Editing a nanobody against a DUF306 domain-containing protein

The target is a DUF306 domain-containing protein from unclassified Rhodobacterales, possibly just one domain of it.

Target sequence: MFLAALTACDSPSLRMHGANRQVVEVGGSLFAVHWRGDEVEIYRTSIELSPSMSLTFAKATRAVEIATGCRVENGSLGGDVALMTARLECPGA

Starting nanobody, numbered sequentially along the chain: QVQLQESGGGLVQAGGSLRLSCAASGSTFGISDMGWYRQAPGKLRELVAAIFSDGSTWYADSVKGRFTISRDNAKNTVYLQMNSLKAEDTAVYYCNALEKRDGYEYEYWGQGTQVTVSS

The two are predicted to dock like this:
């Protein structure tokens, strides 16, 4: 049984404990970007009611590129408008 | 309410260019993000380009370097300049806008405009 389910918003999951973290603003939305290796978790920390999934994902992609200097692997971005996950494609990885 | 009107679609030869326009009318005060989607026959609708409230932009990988989104805030109009068109760009293109009002987001769509790229 996993006890880690109690992790609060904007806190890293157990998998991302000790990972890099940077807050980025894109288009008026705030994102906390957590990454280690080629794995990234993105938390939208701004308060937004009923946000568009497509546009939130596009903003999150920009936030990841700004924070990490890497591209998001095509097709890997998933999750919901509050918590997203993706894989990175970094030069010279 | 917001109404979106697309224009500028049509038939063009591969390698050619088109400029799409989308004018927003009605209660446009709270319009924030705008973008273009496309849907080809037998495929799902996909986001192609977006321009956010802070003026930053996003492009799908398939169109980066060929398409440019821009916005004239005074006219509440968004444009999509499409250069170096390919047959795979053939689709119905839809304008999309978000309106932020009273802490809610409302989403609006145009009727679509056909772009056909012939070889």

All structures and binding outcomes here are computed predictions, with no measurements behind them.

Problem. Predict the outcome of p.Thr57Glu on complex formation with the target.

Solution. It is predicted to leave complex formation about the same. Binder position 57, in CDR2, only grazes target Arg62 with either side chain, so the new charge finds no salt bridge. Binder Phe52 loses its packing against target Gly27. The starting nanobody remains the parent sequence.

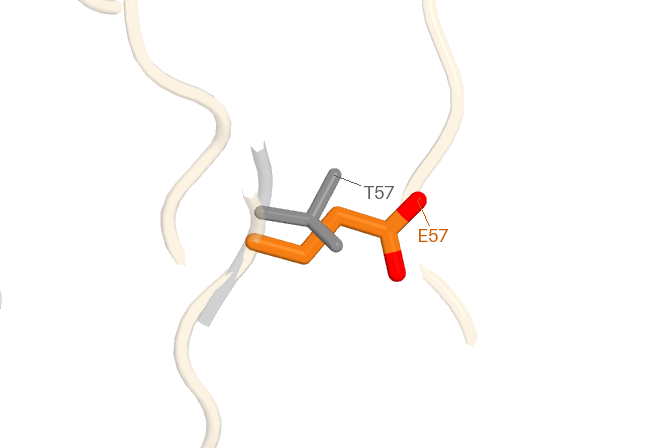
Close-up of p.Thr57Glu, with the old side chain gray and the new one orange; target residues, blue in these close-ups, are too distant to appear here. These views use one predicted model apiece and draw its polar contacts as dashes; the discussion ignores those that don't recur across predictions.

Problem. What's the verdict on p.Glu105Gln/p.Glu107Lys?

Solution. Unfavourable, with weaker predicted binding. In the parent's CDR3, Glu105 hydrogen-bonds to the backbone of target Leu49 and Ser52, and Glu107 brushes Ser52. Removing the charge near target Glu48 might seem helpful, but the mutant has no reliable pose, and neither edit is kept.

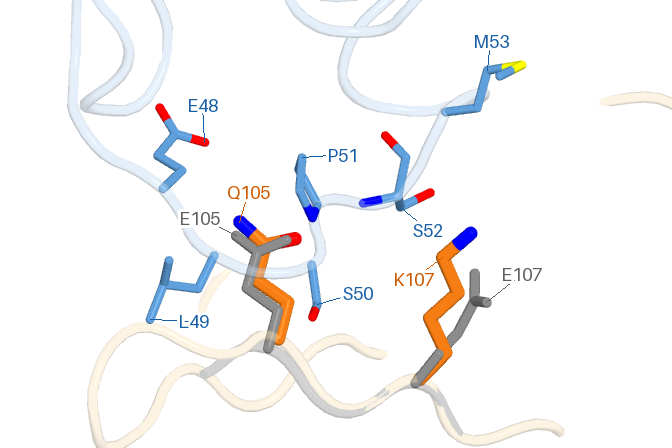
p.Glu105Gln/p.Glu107Lys overlaid on the parent's pose, beside target residues Glu48 to Met53.

Problem. What's the predicted effect of p.Ser56Asn on binding?

Solution. Positive. In CDR2, Ser56 hardly reaches target Val26, whereas the longer Asn packs against Val26 and Arg62 and hydrogen-bonds to the latter. This apparently outweighs the contacts that binder Phe52 and Ser53 lose with target Gly27. The mutant becomes the parent sequence.

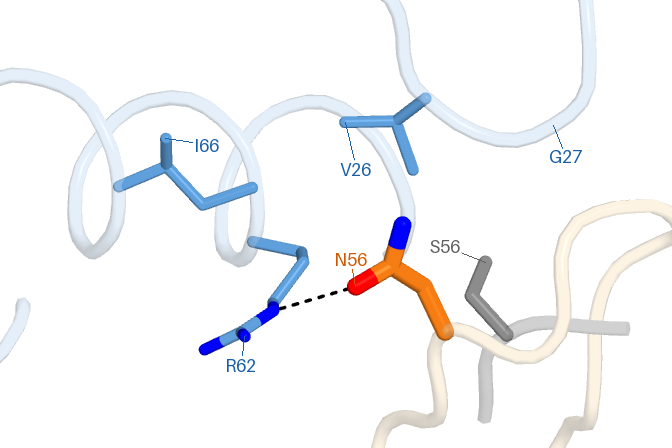
p.Ser56Asn with target Val26, Gly27, Arg62 and Ile66.

Problem. Assess whether p.Asn56Tyr/p.Gly103Val/p.Tyr104Trp is likely to gain or lose affinity.

Solution. It is predicted to lose a great deal. The edits enlarge Asn56, beside target Val26 and Arg62, and two CDR3 residues beside target Leu49. No dependable complex emerges. Crowding is plausible, but could arise at either site, and the parent stays.

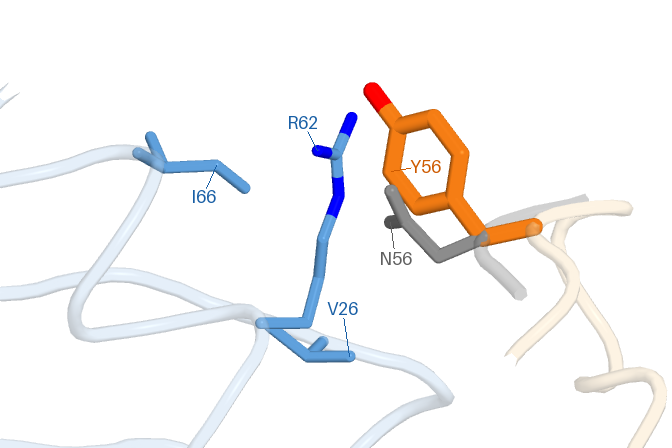
p.Asn56Tyr with target Val26, Arg62 and Ile66.

Problem. Predict the outcome of p.Ala50Ile/p.Tyr104Trp/p.Glu105Thr on complex formation.

Solution. Complex formation is predicted to be strongly disfavoured. In the parent, CDR2's Ala50 skims target Leu55, Tyr104 rests on target Leu49, and Glu105 lies near target Glu48. The mutant cannot be placed with confidence and is dropped. Trp104 has now appeared in two large losses, though never alone.

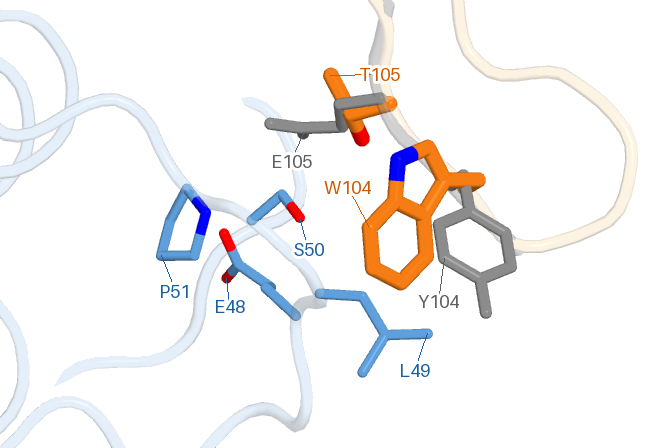
p.Tyr104Trp/p.Glu105Thr overlaid on the parent's pose, beside target residues Glu48 to Pro51.

Problem. What's the verdict on p.Trp58Asn?

Solution. Very unfavourable, with much weaker predicted binding and no settled pose. Binder Trp58, in CDR2, lies against Ala58 and Thr61 of a target helix. A small polar amide probably cannot replace the broad ring covering that surface, so Trp stays.

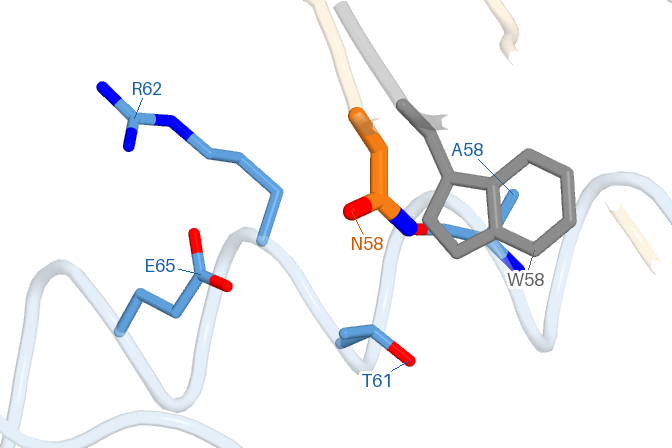
p.Trp58Asn with target Ala58, Thr61, Arg62 and Glu65.

Problem. What's the predicted effect of p.Asn56Phe on binding?

Solution. Strongly negative. Phe cannot make Asn's hydrogen bond to target Arg62, and its rigid ring may fit poorly between that residue and target Val26. The pose becomes uncertain, which suggests that Tyr56 alone could have explained the earlier triple mutant's loss. The parent is unchanged.

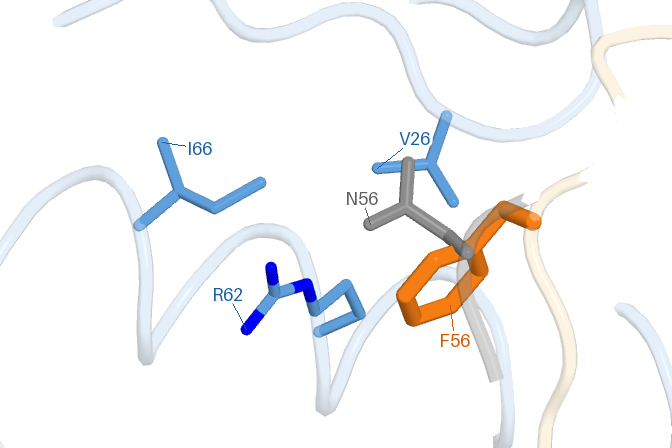
p.Asn56Phe with target Val26, Arg62 and Ile66.

Problem. Assess whether p.Thr57Asn/p.Lys100Phe/p.Gly103Val is likely to gain or lose affinity.

Solution. It is expected to lose affinity. Binder position 57 still only grazes target Arg62. In CDR3, Lys100 lightly touches target Gly27, while Phe finds no steady partner. Val103 actually adds packing and a backbone hydrogen bond with target Leu49, so the contacts do not readily explain the loss. None of the edits is kept.

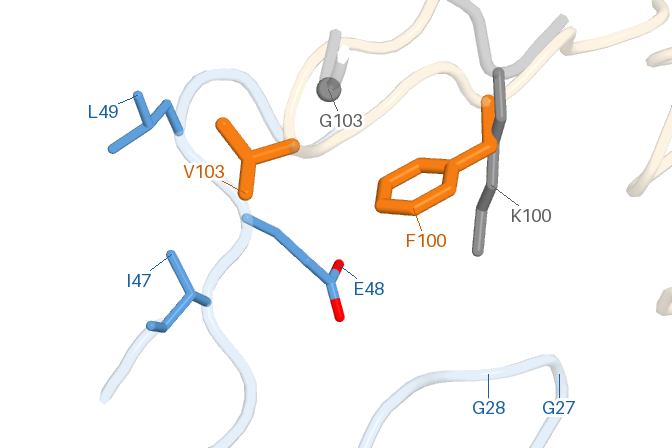
p.Lys100Phe/p.Gly103Val with target Gly27, Gly28, Ile47, Glu48 and Leu49.

Problem. Predict the outcome of p.Asp33Glu on complex formation.

Solution. Complex formation is predicted to be heavily disfavoured. Binder Asp33, in CDR1, forms a salt bridge with target Lys59. Glu keeps the charge, yet yields no trustworthy pose, suggesting that the site has little room for an extra methylene. Asp stays.

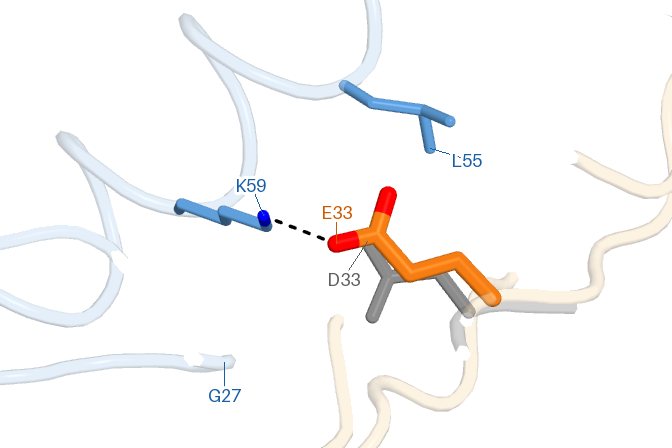
p.Asp33Glu with target Gly27, Leu55 and Lys59.

Problem. What's the verdict on p.Gly103Leu?

Solution. Neutral, with predicted binding about unchanged. Leu packs against target Leu49, which Gly only skims, and binder Phe52 regains target Gly27. Added contact does not guarantee a better design, and the parent keeps Gly103.

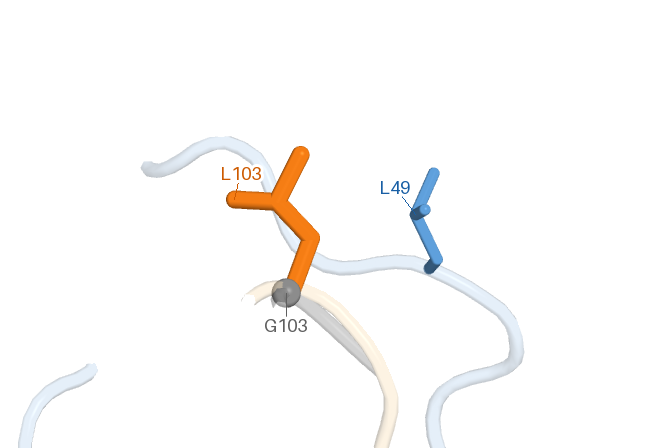
p.Gly103Leu with target Leu49.

Problem. What's the predicted effect of p.Phe52Ile/p.Asn56Gly/p.Glu105Asn on binding?

Solution. Sharply negative. The mutant gives up the CDR2 ring that packs against target Val26, Ala58 and Lys59, the amide that bonds to target Arg62, and the charge near target Glu48. Lost packing may be why no convincing complex forms, but the edits cannot be separated. All are discarded.

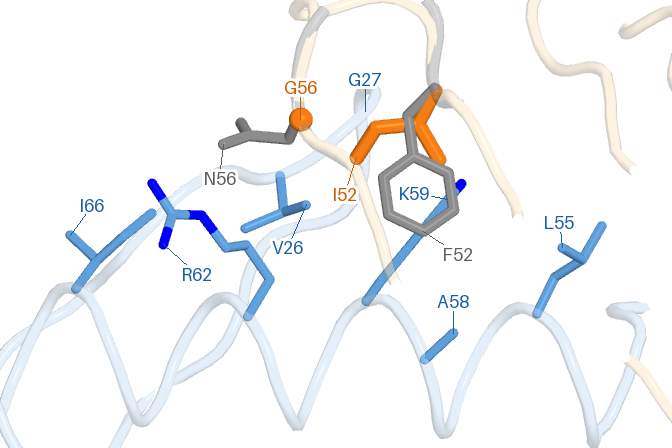
p.Phe52Ile/p.Asn56Gly overlaid on the parent's pose, with target residues including Val26, Ala58, Lys59 and Arg62.

Problem. Assess whether p.Ser53Leu/p.Asp54Asn/p.Asn56Ser is likely to gain or lose affinity.

Solution. A large loss is predicted, with no reliable pose. In the parent's CDR2, Ser53 skims target Gly27 and Gly28, and Asp54 packs against Gly27 and hydrogen-bonds to its backbone. Disturbing this fit while undoing the helpful Asn56 edit may be too much at once. The parent stays.

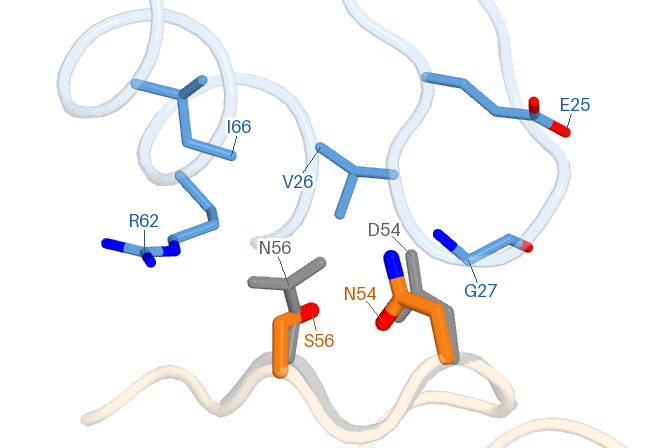
p.Asp54Asn/p.Asn56Ser overlaid on the parent's pose, with target Glu25, Val26, Gly27, Arg62 and Ile66.

Problem. Predict the outcome of p.Ser53Thr/p.Leu98Ile on complex formation.

Solution. Complex formation is predicted to be favoured. Thr53, like Ser, skims target Gly27 and Gly28, and Ile98 in CDR3 packs against target Leu55 as Leu does. The gains lie elsewhere: binder Phe52 recovers target Gly27, and binder Asp61 forms a salt bridge with target Arg71. The two beta-branched residues may subtly reseat the binder, though neither can be credited alone. Both enter the parent sequence.

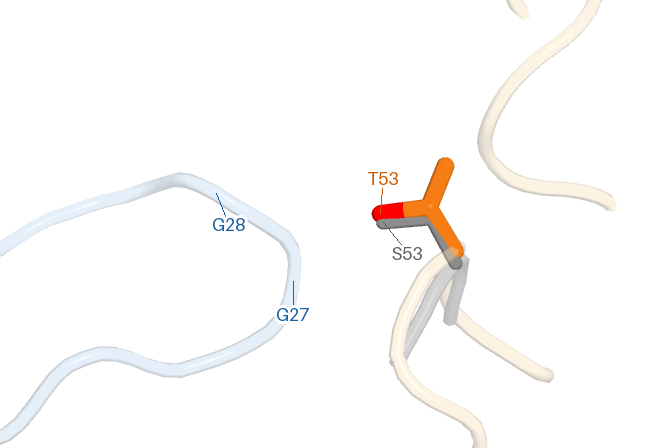
p.Ser53Thr with target Gly27 and Gly28.

Problem. What's the verdict on p.Ala50Ser?

Solution. Unfavourable, with weaker modelled binding. Either side chain only brushes target Leu55, but two binder framework residues lose their packing, Tyr37 against target Ser54 and Leu47 against Leu55. A hydroxyl probably unsettles this largely nonpolar patch, and Ala stays.

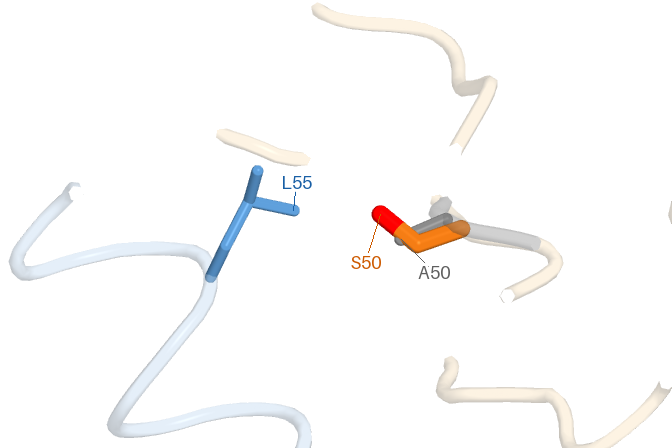
p.Ala50Ser with target Leu55.

Problem. What's the predicted effect of p.Asn56Gln on binding?

Solution. Positive. The longer amide trades Asn's contacts with target Val26 and Arg62 for a hydrogen bond to the backbone of target Glu25. Binder Thr53 now packs against target Gly27, and binder Glu105 against target Pro51, so the benefit may be spread across the interface. Gln56 is carried forward.

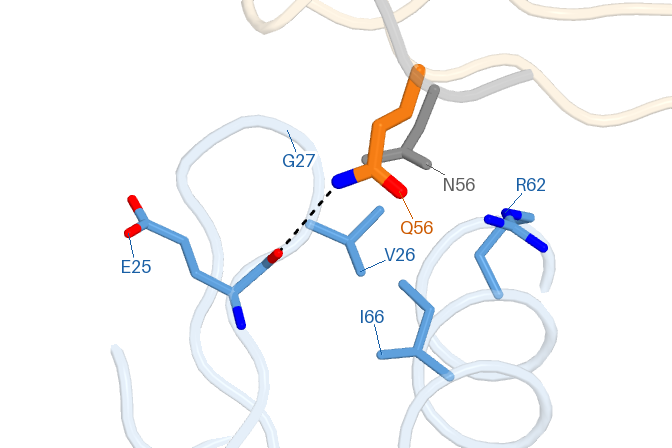
p.Asn56Gln with target Glu25, Val26, Gly27, Arg62 and Ile66.

Problem. Assess whether p.Phe52Tyr/p.Gln56Arg/p.Glu107Met is likely to gain or lose affinity.

Solution. It is predicted to lose heavily, and its pose is uncertain. Tyr52 adds a hydroxyl to a ring nestled among target Val26, Gly27, Ala58 and Lys59. Arg56 replaces the amide bonded to target Glu25 and may repel target Arg62, while Met107 removes a charge at the margin near target Ser52. Any could contribute, and none is kept.

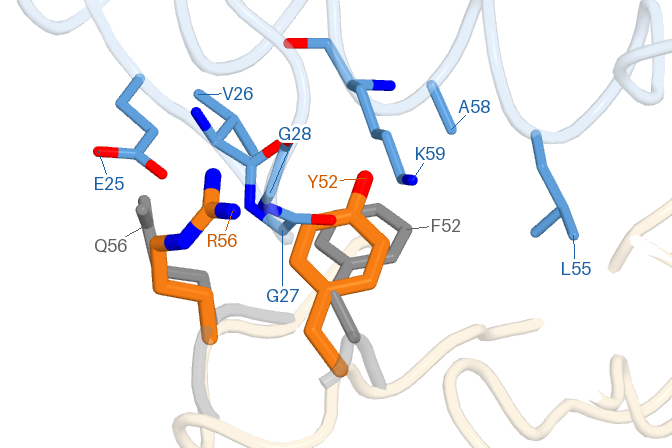
p.Phe52Tyr/p.Gln56Arg overlaid on the parent's pose, with target residues including Glu25, Val26, Ala58 and Lys59.

Problem. Predict the outcome of p.Gln56Met/p.Tyr104Arg/p.Glu105Asp on complex formation.

Solution. Complex formation is predicted to be favoured. Met56 exchanges the hydrogen bond to target Glu25 for packing against target Val26, Arg62 and Ile66, and binder Thr57 gains a backbone hydrogen bond to Arg62. Arg104 packs against target Leu49 as Tyr does. Asp105 keeps the backbone bond to Leu49, but loses target Ser50 and Pro51 and sits near the like-charged Glu48.

Target Arg71 loses both its salt bridge with binder Asp61 and its unfavourable closeness to binder Lys64. The fit of a flexible, nonpolar Met is a plausible source of the gain, but it is not tested alone. All three edits join the parent sequence.

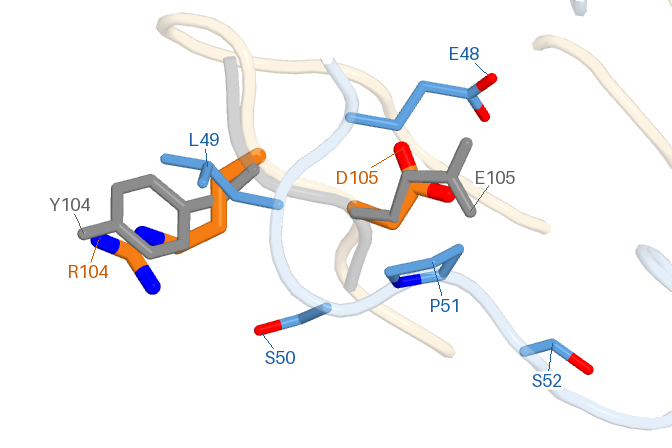
p.Tyr104Arg/p.Glu105Asp with target residues Glu48 to Ser52.

Problem. What's the verdict on p.Asp33Thr?

Solution. Unfavourable, with weaker predicted binding. Thr packs against target Leu55 but gives up the salt bridge with target Lys59. Binder Thr53 and Met56 also lose packing against target Gly27 and Arg62, respectively. Taken with the Glu mutant, this suggests that both charge and short length matter, so Asp stays.

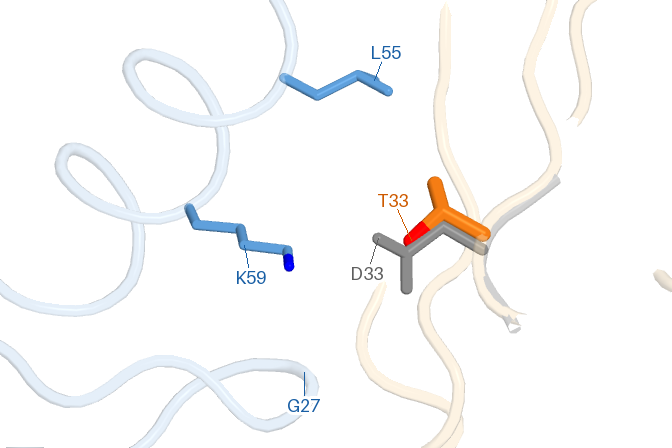
p.Asp33Thr with target Gly27, Leu55 and Lys59.

Problem. What's the predicted effect of p.Asp54Tyr on binding?

Solution. Strongly negative, with no dependable pose. Binder Asp54 sits against target Gly27 and hydrogen-bonds to its backbone, a close fit that a bulky ring probably cannot reproduce. The parent is retained.

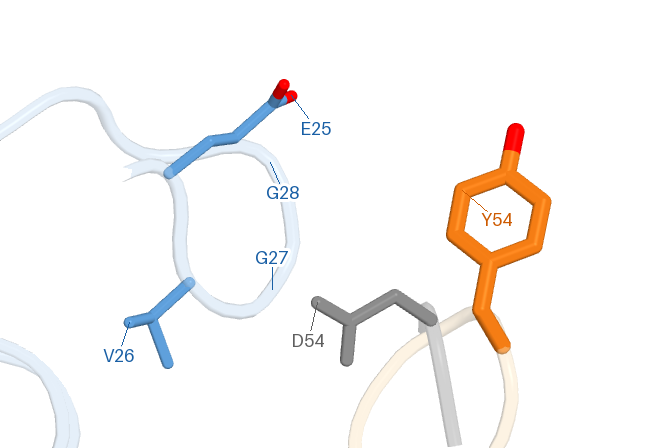
p.Asp54Tyr overlaid on the parent's pose, beside target residues Glu25 to Gly28.

The best design overall is p.Ser53Thr/p.Asn56Met/p.Leu98Ile/p.Tyr104Arg/p.Glu105Asp when its final residues are listed by their last edits, with Met56 reached from the starting Ser by way of Asn and Gln. It is predicted to bind far better than the starting nanobody, and its interface is modelled with confidence.

Final sequence: QVQLQESGGGLVQAGGSLRLSCAASGSTFGISDMGWYRQAPGKLRELVAAIFTDGMTWYADSVKGRFTISRDNAKNTVYLQMNSLKAEDTAVYYCNAIEKRDGRDYEYWGQGTQVTVSS

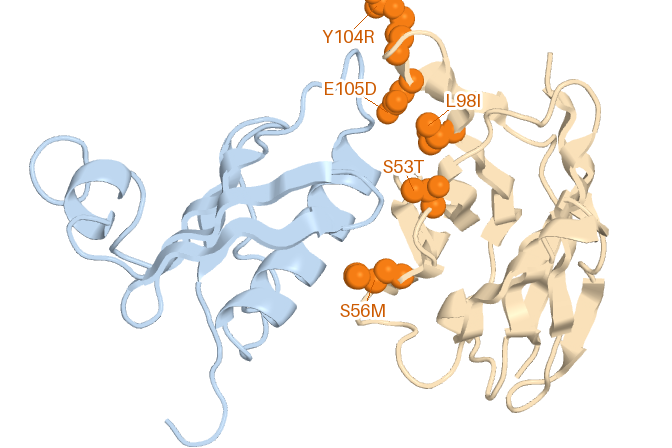
The final complex, with the target pale blue, the binder pale orange and side chains that differ from the start as orange spheres.

The predictions favour a binder that covers the target's helical face from Ser54 to Ile66 and the neighbouring Val26 and Gly27. They favour a short acid at binder position 33 for target Lys59, Trp58 over target Ala58 and Thr61, and Asp54 against the target's Gly27 backbone. Binder Phe52 bridges the two regions, although it is only ever changed in combination. Position 56 does well with an amide or, in the best design, a flexible Met reaching target Val26, Arg62 and Ile66.

Around target Ser54 and Leu55, the favoured surface is largely nonpolar, made of binder Tyr37, Leu47, Ala50 and Ile98. At target Leu49, the best design uses packing from binder position 104 and a backbone hydrogen bond from 105, while extra packing from 103 brings no predicted gain. The predictions argue against aromatic rings at binder positions 54 and 56, a hydroxyl at 50, a small polar replacement for Trp58, and lengthening or neutralising Asp33.